Biochemist: The target is an HPt domain-containing protein from Alphaproteobacteria: MSTGPGSGGGAVDFDHLETYCAGDMQVVTDVLVVFREQAQAWAERLADPGEGGPSEGWRDLAHTIKGAARGIGALALGEAADRAEHGAPSDLAAVRAELDAAVAEVEGYLTRIGGG

The starting antibody Fv, with heavy (HC) and light (LC) chains each numbered sequentially, is: VH: QVQLPESGPRLVKPSETLSLTCSVSGESISLTIEEYTWIRQHPGKGLEWIGNIYRTEITNYSPSLKTRLTISIDTSKNQFYLRLNSATAADTAVYYCARIVLKFIPPNEHFEKTSVWGQGTTVTVSS VL: DIVMTQSPLSLPVTPGEPASISCRSSQSLLDRFGYIYLDWYLQKPGQSPQLLIYLASNRASGVPDRFSGSGSGTYFTLKISRVEAEDVGVYYCMQSLEPPYTFGQGTKVEIK

This is the structural model for those sequences.
Amino acid sequence: MSTGPGSGGGAVDFDHLETYCAGDMQVVTDVLVVFREQAQAWAERLADPGEGGPSEGWRDLAHTIKGAARGIGALALGEAADRAEHGAPSDLAAVRAELDAAVAEVEGYLTRIGGG
Amino acid sequence: QVQLPESGPRLVKPSETLSLTCSVSGESISLTIEEYTWIRQHPGKGLEWIGNIYRTEITNYSPSLKTRLTISIDTSKNQFYLRLNSATAADTAVYYCARIVLKFIPPNEHFEKTSVWGQGTTVTVSS
Amino acid sequence: DIVMTQSPLSLPVTPGEPASISCRSSQSLLDRFGYIYLDWYLQKPGQSPQLLIYLASNRASGVPDRFSGSGSGTYFTLKISRVEAEDVGVYYCMQSLEPPYTFGQGTKVEIK
Repeated sequence: MSTGPGSGGGAVDFDHLETYCAGDMQVVTDVLVVFREQAQAWAERLADPGEGGPSEGWRDLAHTIKGAARGIGALALGEAADRAEHGAPSDLAAVRAELDAAVAEVEGYLTRIGGG
Repeated sequence: QVQLPESGPRLVKPSETLSLTCSVSGESISLTIEEYTWIRQHPGKGLEWIGNIYRTEITNYSPSLKTRLTISIDTSKNQFYLRLNSATAADTAVYYCARIVLKFIPPNEHFEKTSVWGQGTTVTVSS
Repeated sequence: DIVMTQSPLSLPVTPGEPASISCRSSQSLLDRFGYIYLDWYLQKPGQSPQLLIYLASNRASGVPDRFSGSGSGTYFTLKISRVEAEDVGVYYCMQSLEPPYTFGQGTKVEIK
């Protein structure tokens, strides 16, 4: 759910993404569709971040999510992923919360621009 | 591949329009932003950015040239153009065109940037 | 306009030794999402410029791993861990944060 007016208040800064893409709305749409598809897999991995033992697989996941968040303008998700990457498995709960928020914003946005 | 349509020096008389064409080969790829850029280099000097255009036809111009400068693109011909009106001797330079591609690479990479430059065209503004 | 200042402007090198070039911007090139809009180009003698490093630290495709970029904010460094003879030419930093995009003055690297 987007916050009120003003720049960058929501979970995803779509104005920033549109600027990155030089106003090419097809590229904006394609980038966001890719993000949404990846987010489904990440949510599953966040629910089961490793097989037990002291694997660093969850740090690689956090690193991946951080990069993707930066690519679409999801500031809070990127910050949560960065903290998890440099922190502990307990930090992944915040990553999941921010991922869900970003996905919801992306789905709303895609509906609005596709509905025209 | 980026190419200029002419090889060798181009002579322009003062007050006339400097006009260059850059031909670009290659196909549009999904998840990419393509920028088409003009850069010049005065004799013995460094690089000077002149302006750019995107496939969306959004343009940016160097403020020092903006009143004389037009950059345009024809995607059906795979060409983009430089027009610099009212040429003076100060416009004598090697002119480069460049195609800059930003590709979004999932999952953990944001953007990959590639840059392809033409070989450069020497333009001399002289009577 | 963002002013880009390179140091040194001339850099004689011995093959096999490291080299380092600095670039300073008149304002921060960092955006709020962590991107740093600083590129490095090399113009070899008689050639067009070629991209070496983009977004401060990413090597362009085909660029050897002896080249590395670093820096944040207003201060940036290009390092060559072991200079080779083919590395001679003029190196330019460029900012692409906001138009007009601007280059540094160039650093001429040559074998001494």

Structural biologist: Every structure and effect we discuss is computed rather than measured.

Biochemist: What does HC L102K+F111W do to predicted affinity?

Structural biologist: Nothing meaningful, so the parent sequence stays. HC L102 has no lasting contact, whereas lysine lies against target Y20 and hydrogen-bonds to its backbone. HC F111 meets only Y20; tryptophan adds target C21, V31 and a hydrogen bond to the G71 backbone. Losses may offset this: HC P107 and N108 leave target T64, and LC D31 loses its bond to Y20.

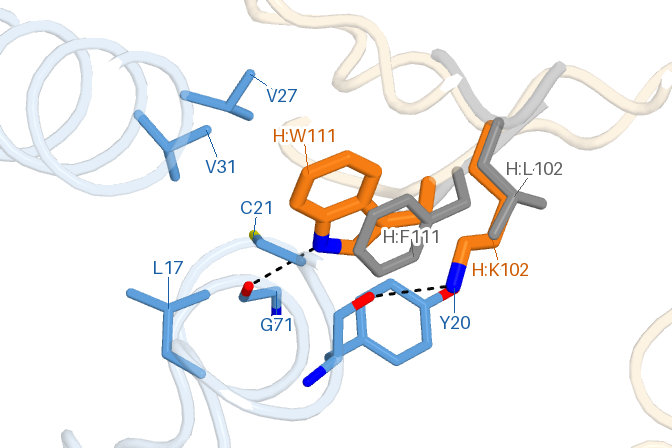
HC L102K+F111W near target Y20, C21, V31 and G71, with old side chains gray, new ones orange and target residues blue. Dashes in these pictures mark polar contacts in a single prediction; the text goes by what most predictions agree on, which may be fewer bonds.

Biochemist: Does HC L102K+E109L leave binding intact?

Structural biologist: Yes, and predicted binding improves, making this the parent sequence. The lysine again reaches target Y20. HC E109 has no stable partner, while leucine nestles against target V34, F35 and A68. That nonpolar patch plausibly suits a hydrocarbon better than a carboxylate, though the changes share the credit.

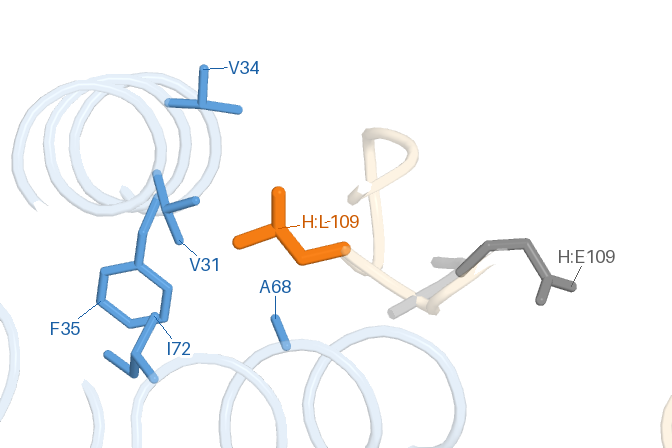
HC E109L beside target V34, F35 and A68, with the old binder laid onto the new pose.

Biochemist: Verdict on LC F33Y+Y35F?

Structural biologist: Predicted to be beneficial, and both carry forward. Tyrosine at LC 33 keeps the ring contacts with target D13, H16, G73 and L75, losing a backbone hydrogen bond to R70 but gaining a bond to D13. Phenylalanine at LC 35 gives up a bond to the target G71 backbone and rests against Y20, R70 and G71. A hydroxyl may be more useful beside the aspartate.

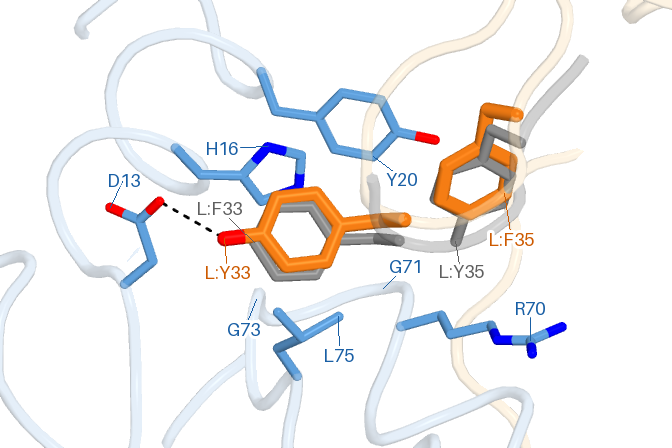
LC F33Y+Y35F with target D13, H16, Y20, R70 and G71.

Biochemist: Is HC N108Q + LC F35W likely to strengthen binding?

Structural biologist: No, it is predicted to be neutral, and neither is kept. Glutamine preserves the contacts with target T64 and G67 and the bond to A68, which runs between backbones and needs no particular side chain. Tryptophan trades contact with target Y20 and G71 for a hydrogen bond to the R70 backbone, apparently an even exchange.

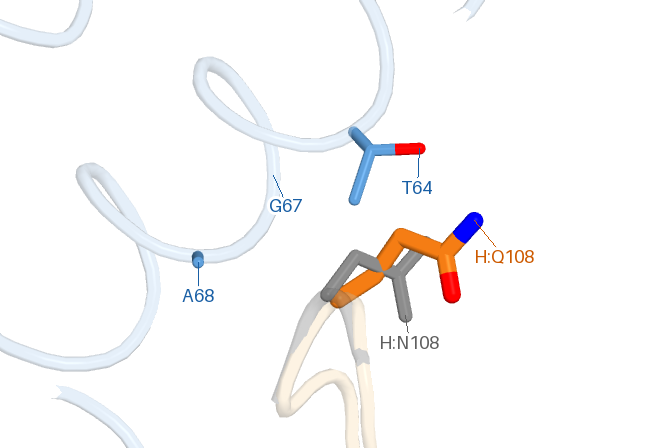
HC N108Q beside target T64, G67 and A68.

Biochemist: Would HC L31D+I33Y be a step backward?

Structural biologist: Yes, predicted binding worsens greatly, so we keep the parent sequence. There, HC L31 covers target D30, V31 and V34, and HC I33 meets C21 and V27. The candidate cannot be placed reliably, so its contacts are unknown. Aspartate might be repelled by D30, or tyrosine might be too bulky.

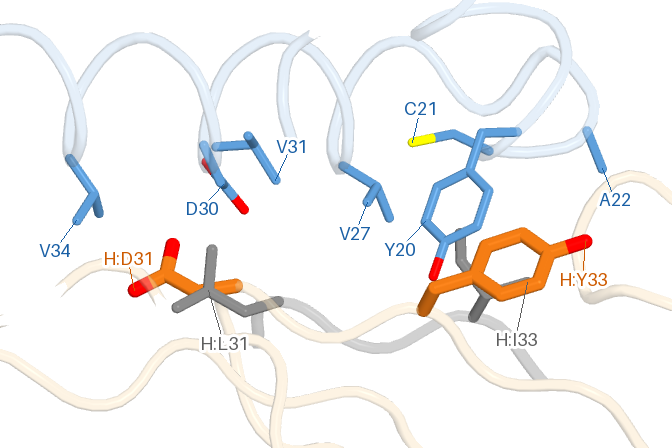
HC L31D+I33Y with target C21, V27, D30, V31 and V34.

Biochemist: Characterise the binding outcome of HC L109R + LC Y33D.

Structural biologist: Severely impaired in the prediction; both are dropped. Arginine abandons the leucine's partners, target F35 and A68, for Y20 and G71. Aspartate loses the tyrosine's whole patch and only grazes target R70. Both put charge where nonpolar surface made contact, and the aspartate may also repel target D13.

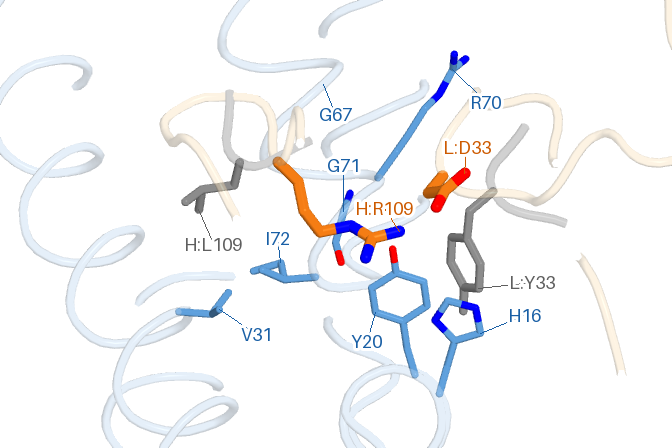
HC L109R + LC Y33D near target H16, Y20, R70 and G71.

Biochemist: What does HC I33W + LC Y33D do to affinity?

Structural biologist: It lowers predicted affinity sharply, and the parent sequence stands. No dependable pose emerges. Tryptophan may crowd target C21 and V27, where isoleucine fits, while aspartate removes the ring and hydroxyl that engage target D13. Both candidates with LC Y33D fare badly, though each carries another suspect.

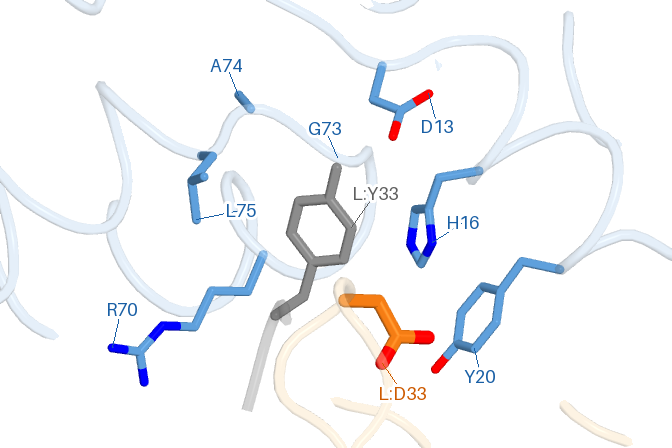
LC Y33D near target D13, H16, G73 and L75, with the candidate laid onto the earlier pose.

Biochemist: Does HC I33V+P106L leave binding intact?

Structural biologist: No, it impairs predicted binding and is set aside. The shorter valine keeps target C21 but loses V27. Leucine touches target V34 just as proline does, so contacts say little there; proline's rigidity may help shape the loop.

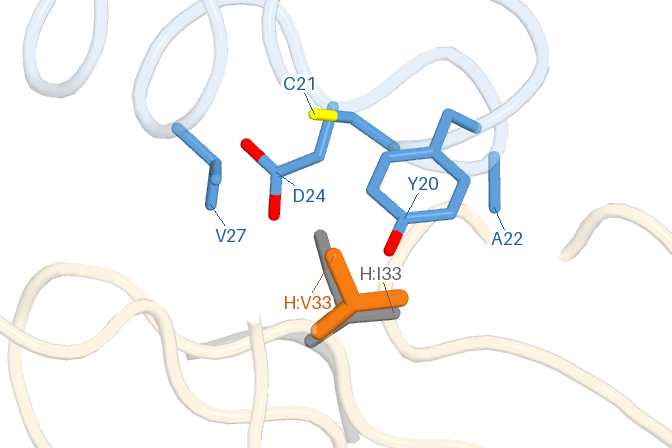
HC I33V near target C21 and V27.

Biochemist: Verdict on HC I33V+F111W?

Structural biologist: Beneficial, by prediction, and it becomes the parent sequence. Valine again keeps only target C21. Tryptophan extends the phenylalanine's Y20 contact to target C21, V31 and G71, and bonds to the G71 backbone, presumably through its ring NH. HC K102 bonds to the Y20 backbone, while HC F104 withdraws from Y20, C21 and V27. Tryptophan appeared in a neutral candidate earlier, so its value may depend on its neighbours, perhaps on room left by valine.

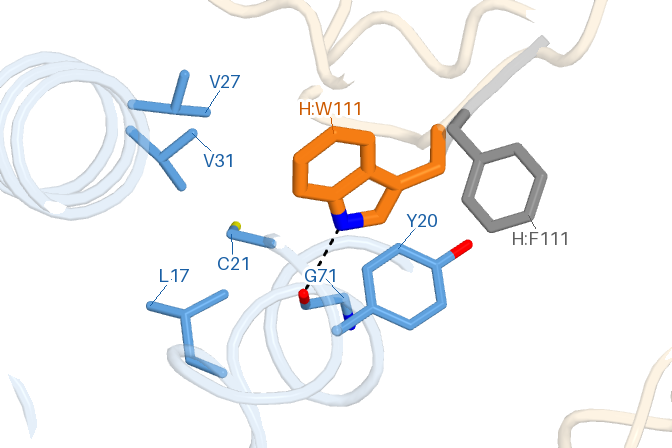
HC F111W among target Y20, C21, V31 and G71.

Biochemist: Is HC Y54R+L109Q likely to strengthen binding?

Structural biologist: No, it is predicted to weaken it greatly, and neither stays. Arginine keeps the tyrosine's contact with target A22. HC L109 now spans target V34, F35, Q38, W42 and A68, while glutamine retains only W42 and A68. A polar amide probably suits that greasy surface poorly, though arginine may contribute.

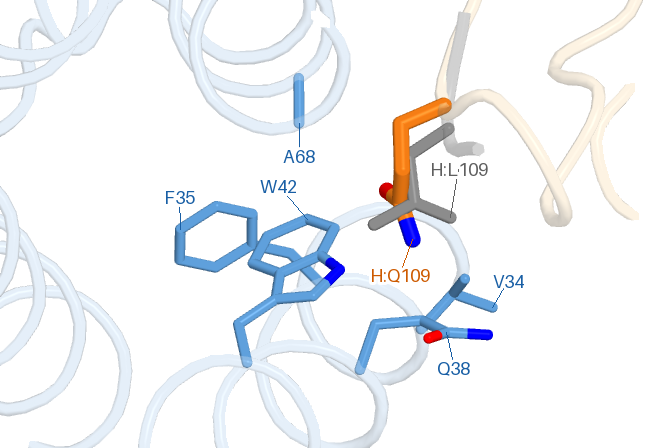
HC L109Q with target V34, F35, Q38, W42 and A68.

Biochemist: Would HC S30N+L31F be a step backward?

Structural biologist: Yes, predicted binding worsens, leaving the parent sequence in place. Serine only brushes target D30, and asparagine finds no regular partner. Phenylalanine keeps D30 but loses the leucine's hold on target V31 and V34, suggesting that a flat ring fits this helix face less well.

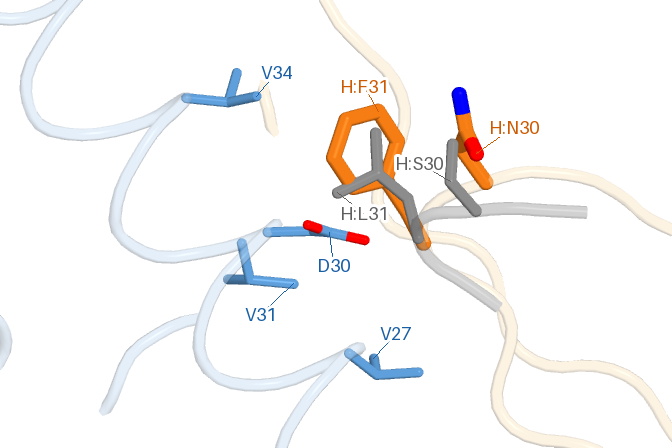
HC S30N+L31F beside target D30, V31 and V34.

Biochemist: Characterise the outcome of HC L109V + LC Y33S.

Structural biologist: Impaired binding is predicted, so neither carries forward. Valine is nonpolar but shorter than leucine, and misses target V34 and F35. Serine hydrogen-bonds to target H16 but gives up the tyrosine's D13, G73 and L75 contacts. Both positions seem to need reach.

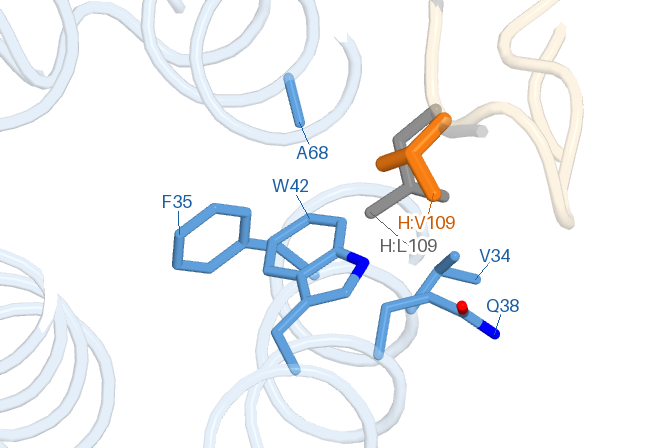
HC L109V with target V34, F35, Q38, W42 and A68.

Biochemist: What does HC T32L + LC Y37T do to affinity?

Structural biologist: It lowers the computed affinity steeply; we keep neither. HC 32 merely skims target V27 with either side chain. Threonine at LC 37 loses the tyrosine's contact with target Y20, and LC F35 loses Y20 too. Dismantling that aromatic cluster is the likelier cause.

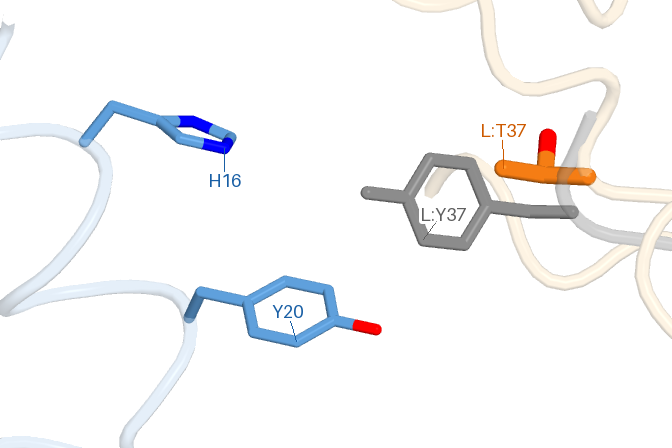
LC Y37T near target H16 and Y20.

Biochemist: Does HC L31I + LC R32T leave binding intact?

Structural biologist: No, predicted binding suffers, and the parent sequence remains. Isoleucine, branched nearer the backbone than leucine, keeps target D30 and V34 but misses V31. Threonine forfeits the arginine's salt bridge to target D13 and scarcely reaches L75. Either loss could matter.

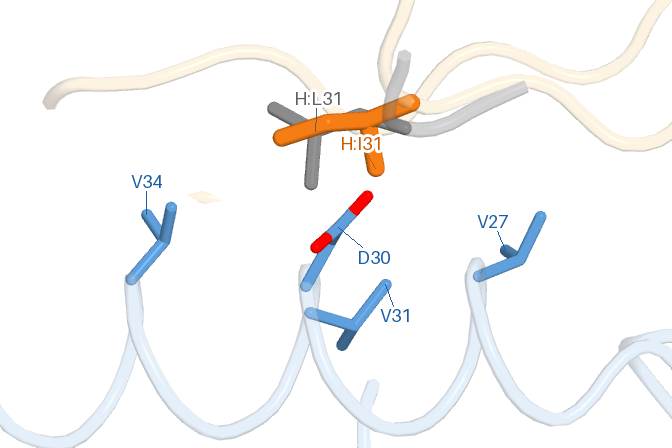
HC L31I beside target D30, V31 and V34.

Biochemist: Verdict on HC F104N+L109S?

Structural biologist: Predicted to be detrimental, so both are discarded. Asparagine keeps the phenylalanine's contact with target V31 but loses I72. Of the leucine's partners, serine retains only target A68. Small polar side chains probably leave this hydrophobic surface poorly covered.

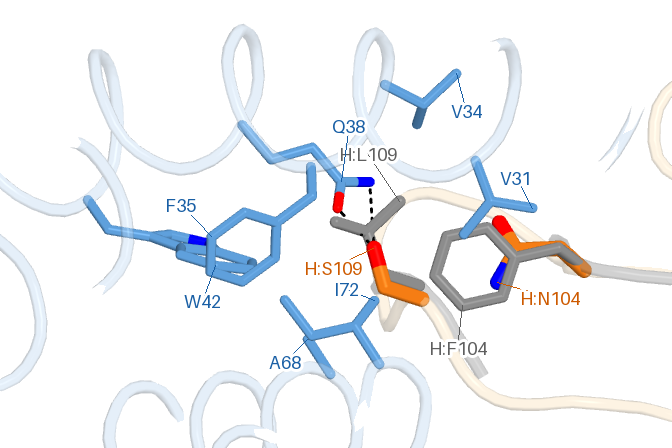
HC F104N+L109S with target V31, V34, F35, A68 and I72.

Biochemist: Is HC L31M + LC Y37F likely to strengthen binding?

Structural biologist: No, the prediction is weaker binding, and neither is adopted. Methionine keeps target D30, V31 and V34, and phenylalanine keeps Y20, so their own contacts don't explain it. Elsewhere, HC K102 leaves target Y20 and HC L109 leaves Q38 and W42, hinting at a shifted fit.

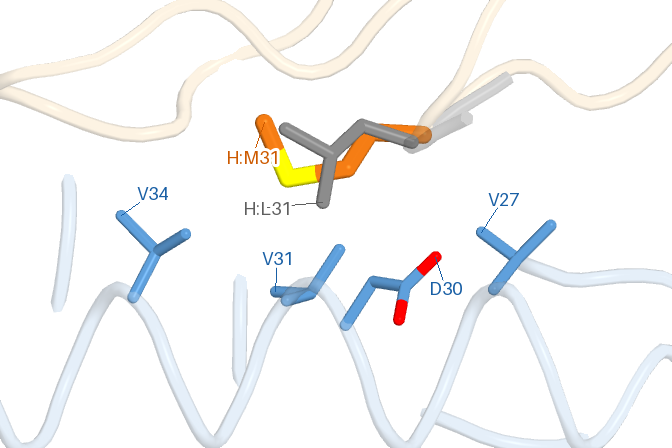
HC L31M beside target D30, V31 and V34.

Biochemist: Which sequence comes out best overall?

Structural biologist: The one with HC I33V+L102K+E109L+F111W and LC F33Y+Y35F, which has a confidently modelled interface and far better predicted binding than the start: VH: QVQLPESGPRLVKPSETLSLTCSVSGESISLTVEEYTWIRQHPGKGLEWIGNIYRTEITNYSPSLKTRLTISIDTSKNQFYLRLNSATAADTAVYYCARIVKKFIPPNLHWEKTSVWGQGTTVTVSS VL: DIVMTQSPLSLPVTPGEPASISCRSSQSLLDRYGFIYLDWYLQKPGQSPQLLIYLASNRASGVPDRFSGSGSGTYFTLKISRVEAEDVGVYYCMQSLEPPYTFGQGTKVEIK

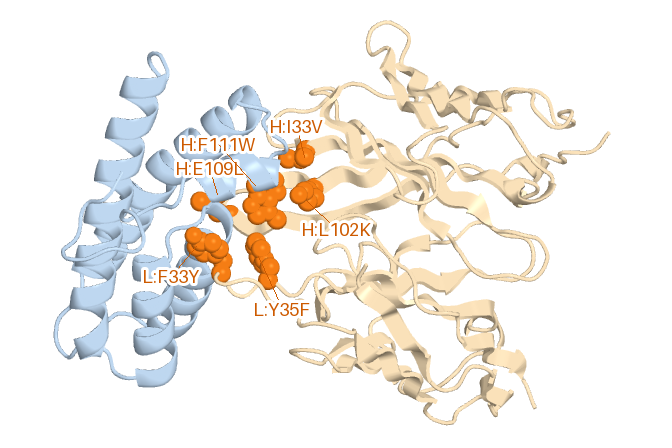
The final complex, with the target pale blue, the binder pale orange and changed side chains as orange spheres.

Biochemist: What does this target want from a binder?

Structural biologist: The predictions favor nonpolar coverage of its helices: leucine at HC 109 against target V34, F35, W42 and A68, leucine at HC 31 against V31 and V34, and phenylalanine at HC 104 against V31 and I72. Around target Y20 they favor HC W111, which also bonds to the G71 backbone, together with HC K102, LC F35 and LC Y37, and a compact valine at HC 33 beside C21. Target D13 pairs with the charge of LC R32 and the hydroxyl of LC Y33.

They disfavor candidates with polar or shorter residues at HC 109, large rings at HC 33, small residues at LC 33 or LC 37, or replacements for HC L31 or P106. Since changes come in pairs, each single-position preference is an inference.